# Shaping a minibinder against a Coriobacteriales dehydrogenase

The starting design is an 86-residue minibinder that lays its second helix, its first strand and the loop between them against an NAD(FAD)-dependent dehydrogenase from Coriobacteriales. The target sequence may represent just one domain of the enzyme.

Target: MCHSEKLTLTCVCCPVGCELEVERTSAAQATYLSGAGCARGKRYGPAEAISPQRVVTTTVFVPGVATPLPVKTAGPVPRELVGDVTAAAKRAAEQMSASVRRGDVVVRDVCGTGVDVVATADTR

Starting binder: SDLELFEKIVEIMATVIENMKDSDDPEEIPEEIVREFAKLGIDVDKFILEGNQYVLEAKGKGKKMTIKISKKPDGKLTIERKFEEN

On the binder's helix, E31 forms a salt bridge with target K72, while V34, R35 and A38 gather around target P70. In the loop, D43 pairs with target K90, and the backbone of V44 hydrogen-bonds to target T58, T59 and K90. Along the strand, I48 rests against target R54 and V82, and E50 pairs with target R79.

All structures and binding effects here come from computation, with no laboratory measurement. Each variant changes the binder and is compared with the baseline, the best design up to that point.

## The first strand and second helix

What does F47V do in the first strand? Predicted affinity stays about the same. F47 only grazes target T57, whereas V47 makes a backbone hydrogen bond with it. Binder V44 loses its packing against target T58, so gains and losses may cancel. The baseline keeps F47.

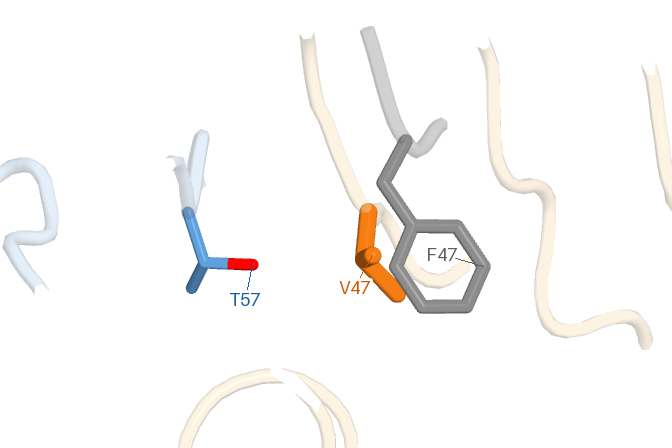
F47V beside target T57, with the old side chain in gray, the new one in orange and target residues in blue. Only one of the repeated predictions is pictured each time, with dashes for its possible hydrogen bonds; some don't hold up in repeat predictions, and the text doesn't count them.

How about I29H+I42N, in the helix and the following loop? The pair is expected to reduce affinity. Neither isoleucine does much at the interface: I29 brushes target T57, and I42 brushes target T59 and P68. H29 has no lasting contact and N42 stays marginal, while V34 and V44 lose packing against target P70 and T58. Polar replacements may disturb how the binder supports those residues.

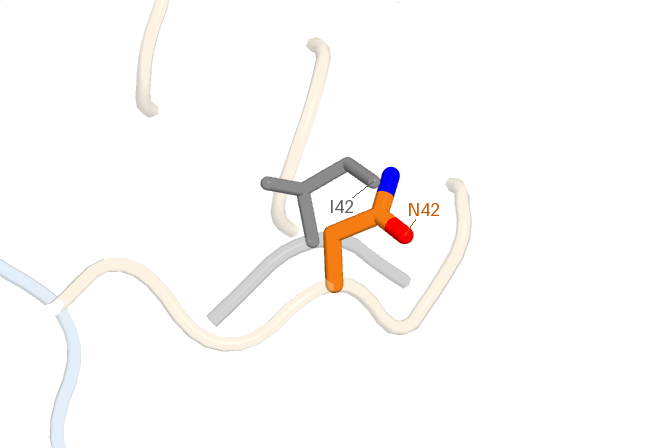
I42N, with no target residue near enough to be drawn.

And R35N, on the same helix? This change is expected to enhance affinity. R35 lies against target P70 and A121 and hydrogen-bonds to the backbone of T120, but it also brings a positive charge close to target R102. Neutral N35 keeps the P70 contact and still hydrogen-bonds to T120, so relief from repulsion is a plausible explanation. R35N joins the baseline.

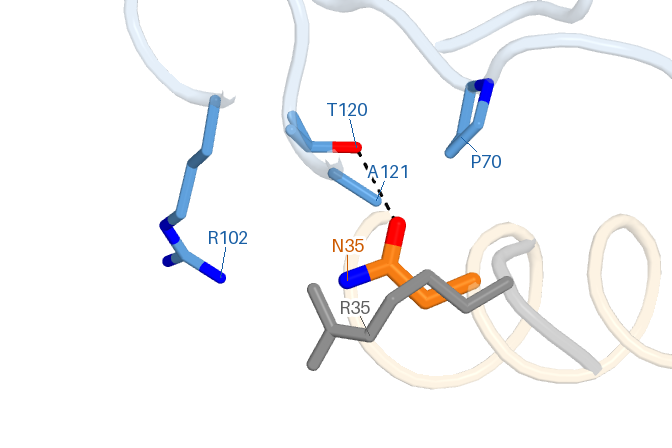
R35N among target P70, R102, T120 and A121.

## The strand beside the target's arginines

What happens with P30V+E50Y? A reduction in affinity is expected. In the helix, V30 sits more firmly against target T57 than proline does. In the strand, Y50 touches target R54 but gives up the salt bridges that E50 now makes with R54 and R79. The missing charge is a likely cost, although the changes are not tested separately.

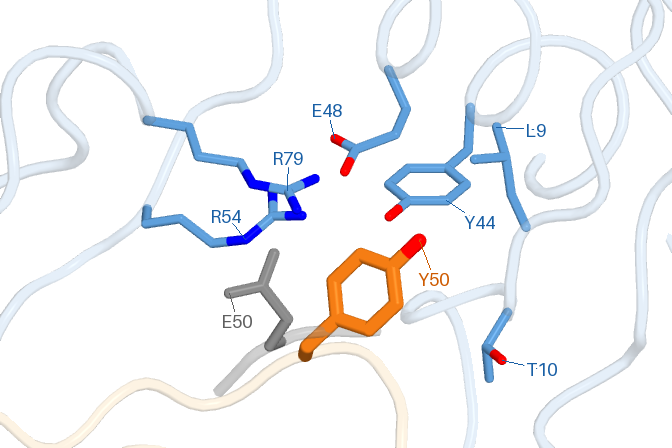
E50Y near target R54 and R79, with L9, T10, Y44 and E48 also drawn.

Does I48L+G51K alter the picture? It too is expected to reduce affinity. Leucine trades the contact of I48 with target V56 for one with V82. K51, just past the strand, only skims target V12 and R79. Either the reshaped side chain or a new positive charge beside an arginine could be responsible.

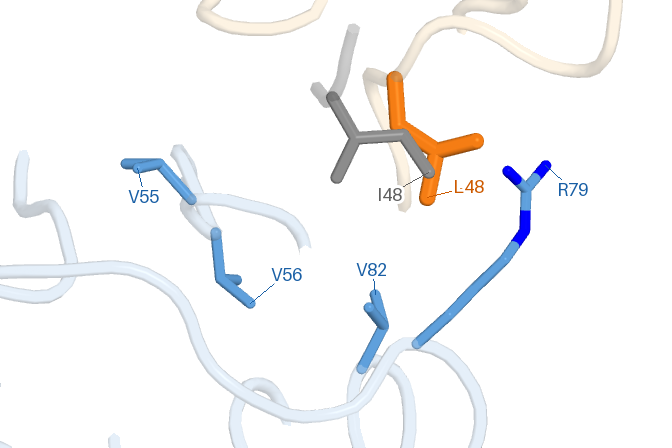
I48L among target V55, V56, R79 and V82.

What about E50Q+G51I? Affinity is expected to fall sharply, and the binder can no longer be placed reliably. Glutamine cannot reproduce the salt bridges of E50 with target R54 and R79. Isoleucine also restricts a loop where glycine allows unusual backbone angles. Both are possible causes.

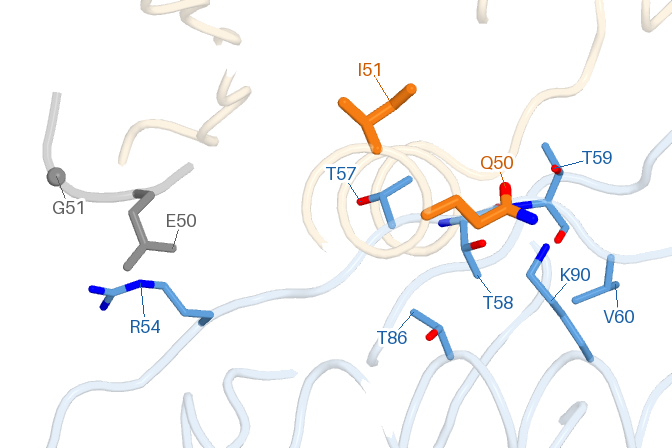
E50Q+G51I laid onto the earlier design's pose, with target R54, T57, T58, T59, V60, T86 and K90.

How does F47V behave now that N35 is present? This time it is expected to reduce affinity. In this baseline, F47 already has the backbone hydrogen bond to target T57 and leans its side chain on that residue. Valine keeps only the bond, and binder V44 and I48 lose contact with target T58 and V56. The same change can evidently play out differently in a new background.

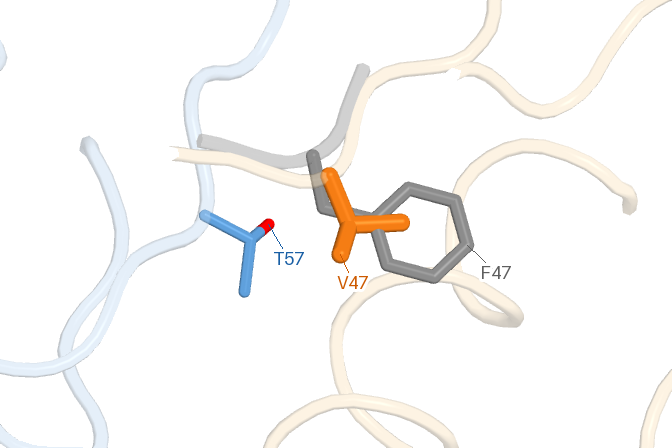
F47V next to target T57, in the design carrying N35.

## The loop and its neighbors

What comes of D43N+K46F, spanning loop and strand? Together they are expected to enhance affinity. N43 gives up a salt bridge to target K90 and a hydrogen bond to T59, but nestles against F61 and P68. Where K46 only brushes the surface, F46 settles against target V82, and binder I48 gains contact with target R79. Better nonpolar packing may outweigh the lost polar interactions, though neither change can be credited alone. Both enter the baseline.

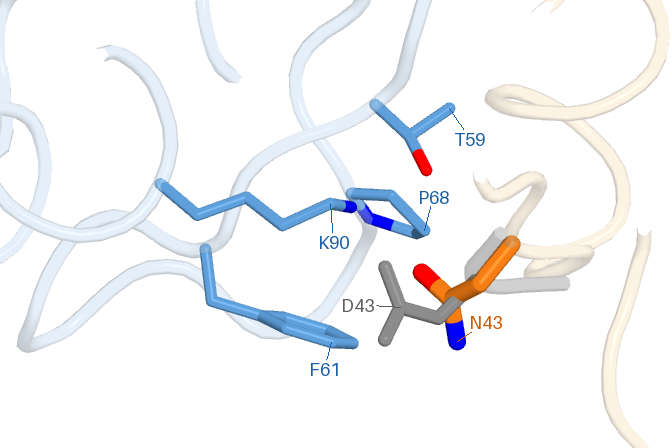
D43N among target T59, F61, P68 and K90.

Where does A38G+V44P lead? It is expected to reduce affinity greatly. G38 loses alanine's contact with target P70. P44 keeps a backbone hydrogen bond to target T58 but loses those to T59 and K90. The binder shifts, breaking the salt bridge between E31 and target K72. Proline lacks a backbone NH and glycine tends to loosen helices, so both may contribute.

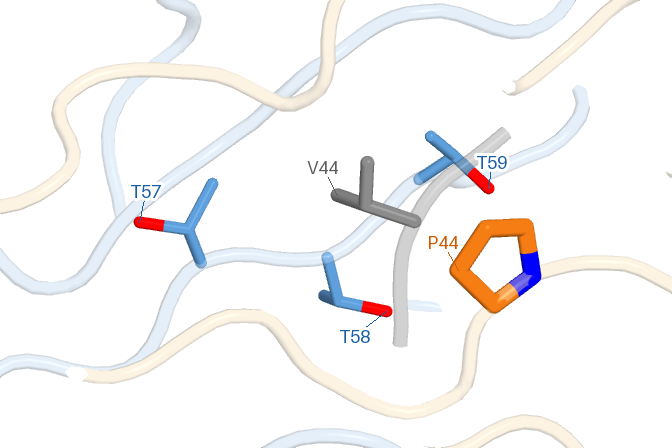
V44P alongside target T57, T58 and T59.

What does adding a hydroxyl with F47Y do? A large reduction in affinity is expected. Y47 keeps both the backbone bond and the packing with target T57, so local contacts do not explain it. Elsewhere, N35 loses its bond to the backbone of target T120, N43 leaves target F61, and E50 loses packing against target R54.

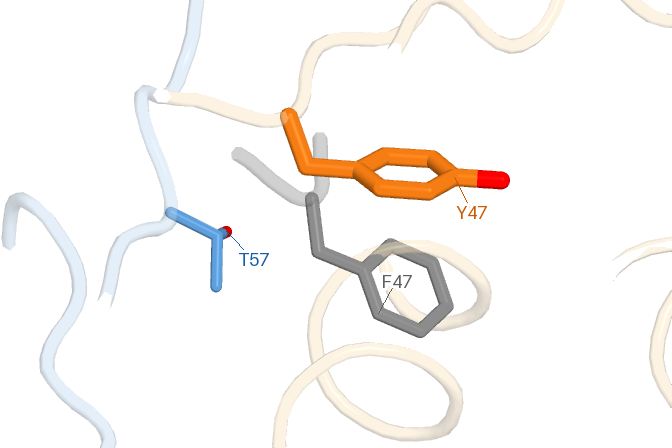
F47Y beside target T57.

And V44S, in the loop? This is also expected to reduce affinity greatly. Serine keeps the backbone hydrogen bonds to target T58, T59 and K90, but not valine's packing against T58. Binder N43 also slips off target P68. The branched, nonpolar side chain may help seat the whole loop.

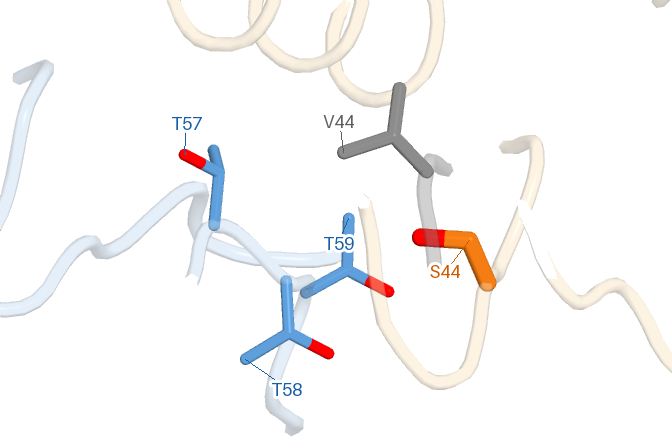
V44S alongside target T57, T58 and T59.

## The third strand and the helix-strand face

What follows from K72L in the binder's third strand? No real change in affinity is expected. Neither lysine nor leucine makes lasting contact with the target here, which fits the result. The baseline keeps its lysine.

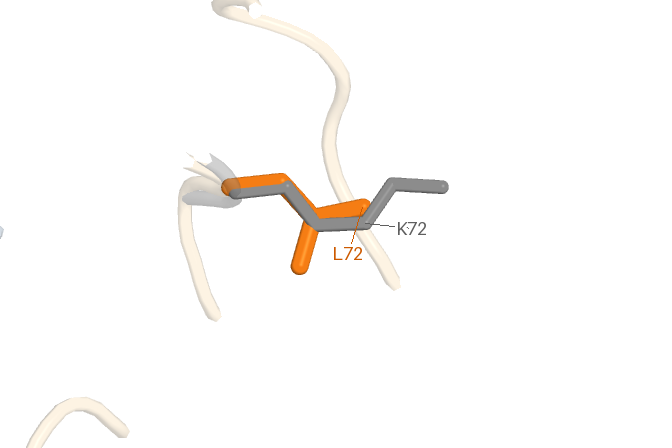
K72L, with the old binder laid onto the new pose and no target residue near enough to be drawn.

How does E31D+F46L fare? These smaller side chains are expected to reduce affinity. E31 by now bridges to target K72 and R102 and touches T120, while the shorter D31 keeps only K72. L46 still meets target V82, but binder N43 loses target P68. Lost reach at position 31 is plausible, though leucine may share the cost.

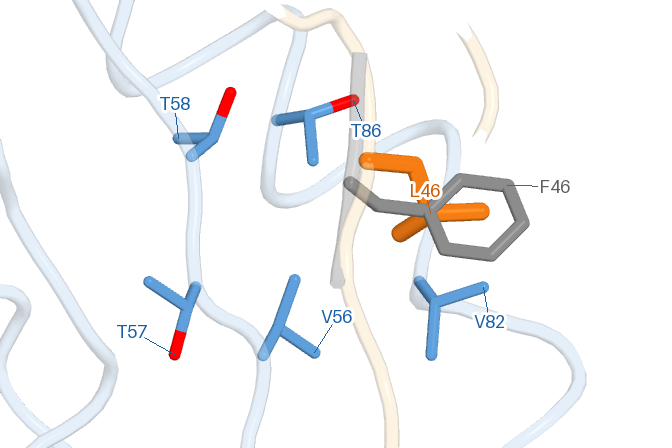
F46L among target V56, T57, T58, V82 and T86.

What if the strand carries F47R? Affinity is expected to drop steeply, and no dependable bound arrangement emerges. F47 normally sits against target T57. Arginine replaces its nonpolar ring with a flexible, charged side chain, which may suit neither the binder's own packing nor this arginine-rich part of the target.

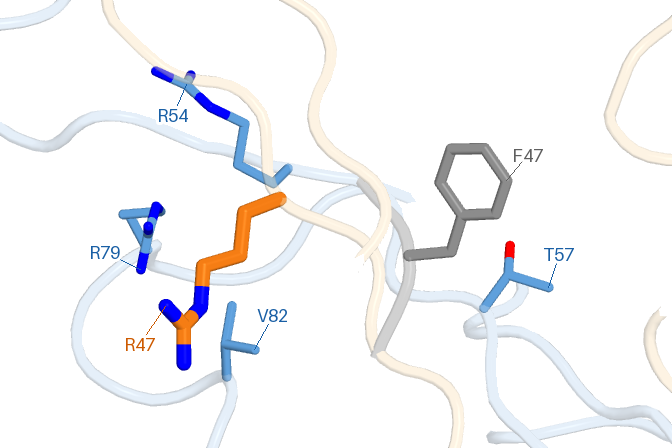
F47R laid onto the earlier design's pose, with target R54, T57, R79 and V82.

What is the effect of V34T+V44N? The pair is expected to reduce affinity greatly, again leaving the binder's placement uncertain. V34 normally contacts target T57 and P70, and V44 contacts target T58. Both replacements put polar groups into these snug sites. The result echoes V44S, but the share due to V34T is unknown.

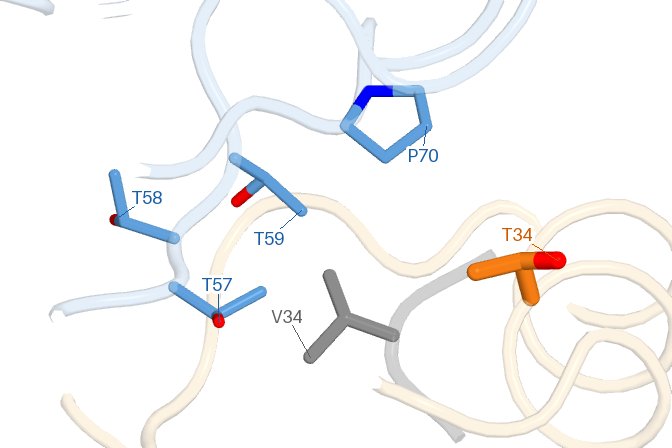
V34T laid onto the earlier design's pose, with target T57, T58, T59 and P70.

What about combining F47Y+K72I? A large loss of affinity is expected. Y47 again retains its contacts with target T57, and binder I72 stays clear of the target. D45 gains a salt bridge to target K90, but V34 and I48 lose target P70 and R79. Since F47Y alone does similar damage, tyrosine is the likelier cause.

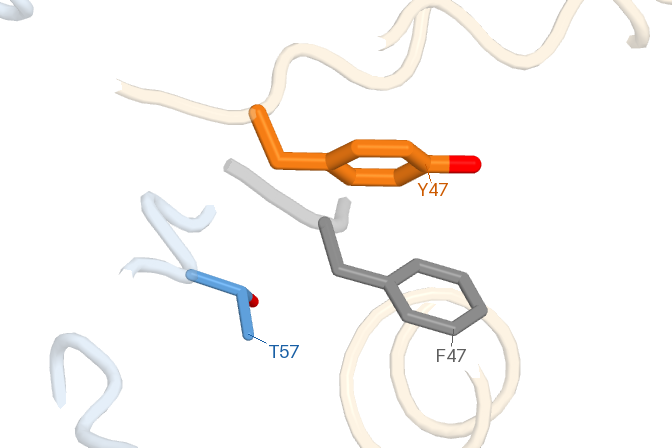
F47Y beside target T57, in the variant that also carries K72I.

How does V34A+N43L turn out? It is expected to reduce affinity. Alanine barely reaches target T57 and P70, which valine contacts well. L43 keeps target P68 and exchanges F61 for T59 and V60, while N35 loses its bond to the backbone of target T120. Thinner packing under the helix may outweigh anything the loop gains.

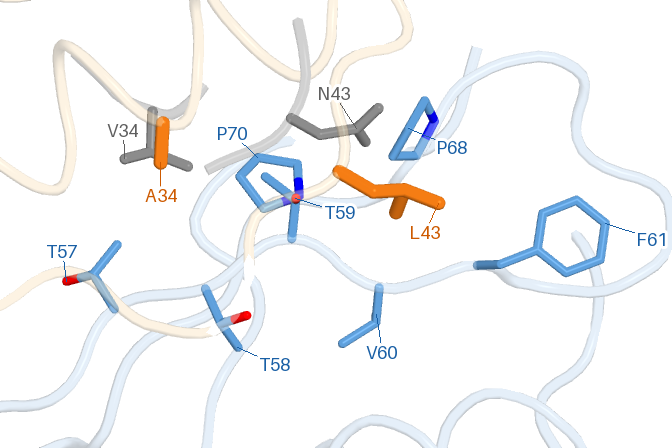
V34A+N43L among target T57, T58, T59, V60, F61, P68 and P70.

And F46N+L49E, both in the first strand? Affinity is expected to be greatly reduced. N46 still touches target V82, but offers that nonpolar residue a polar amide. E49, like leucine, only grazes target R54 and forms no salt bridge. Binder N43 and I48 lose target P68 and R79, suggesting that one or both changes unsettle the strand.

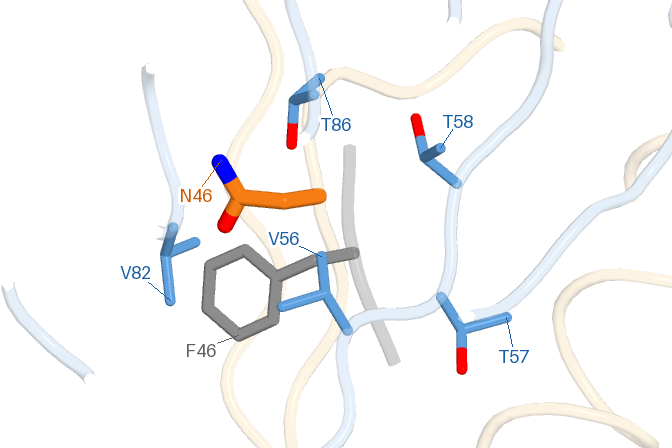
F46N among target V56, T57, T58, V82 and T86.

## What this target wants

The best design carries R35N+D43N+K46F. Its interface is modelled with confidence, and it is expected to bind far more strongly than the starting design.

Final binder: SDLELFEKIVEIMATVIENMKDSDDPEEIPEEIVNEFAKLGINVDFFILEGNQYVLEAKGKGKKMTIKISKKPDGKLTIERKFEEN

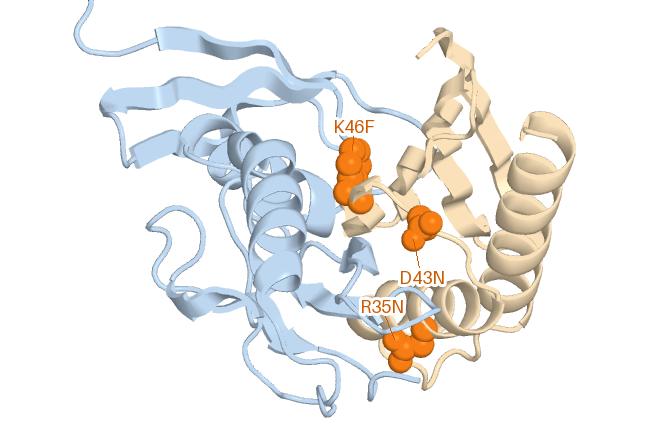
The final complex, with the target in pale blue, the binder in pale orange and the side chains that differ from the start as orange spheres.

The predictions favor a binder whose loop and first strand hydrogen-bond through their backbone to target T57, T58 and T59, supported by nonpolar side chains. That means valine at 44, phenylalanine at 47, isoleucine at 48 and, as modelled together with N43, phenylalanine at 46 against target V82. On the helix, V34 and A38 cover target P70.

Around this core, they favor glutamates at 31, reaching target K72 and R102, and at 50, reaching target R54 and R79. Position 35 does better with a neutral hydrogen-bonding side chain than with arginine. Binder position 72 lies outside the interface and tolerates leucine.

The predictions argue against serine at 44 and tyrosine or arginine at 47. On the less direct evidence of paired changes, they also discourage proline or asparagine at 44, a smaller or polar residue at 34, a shorter acid at 31 and loss of the charge at 50.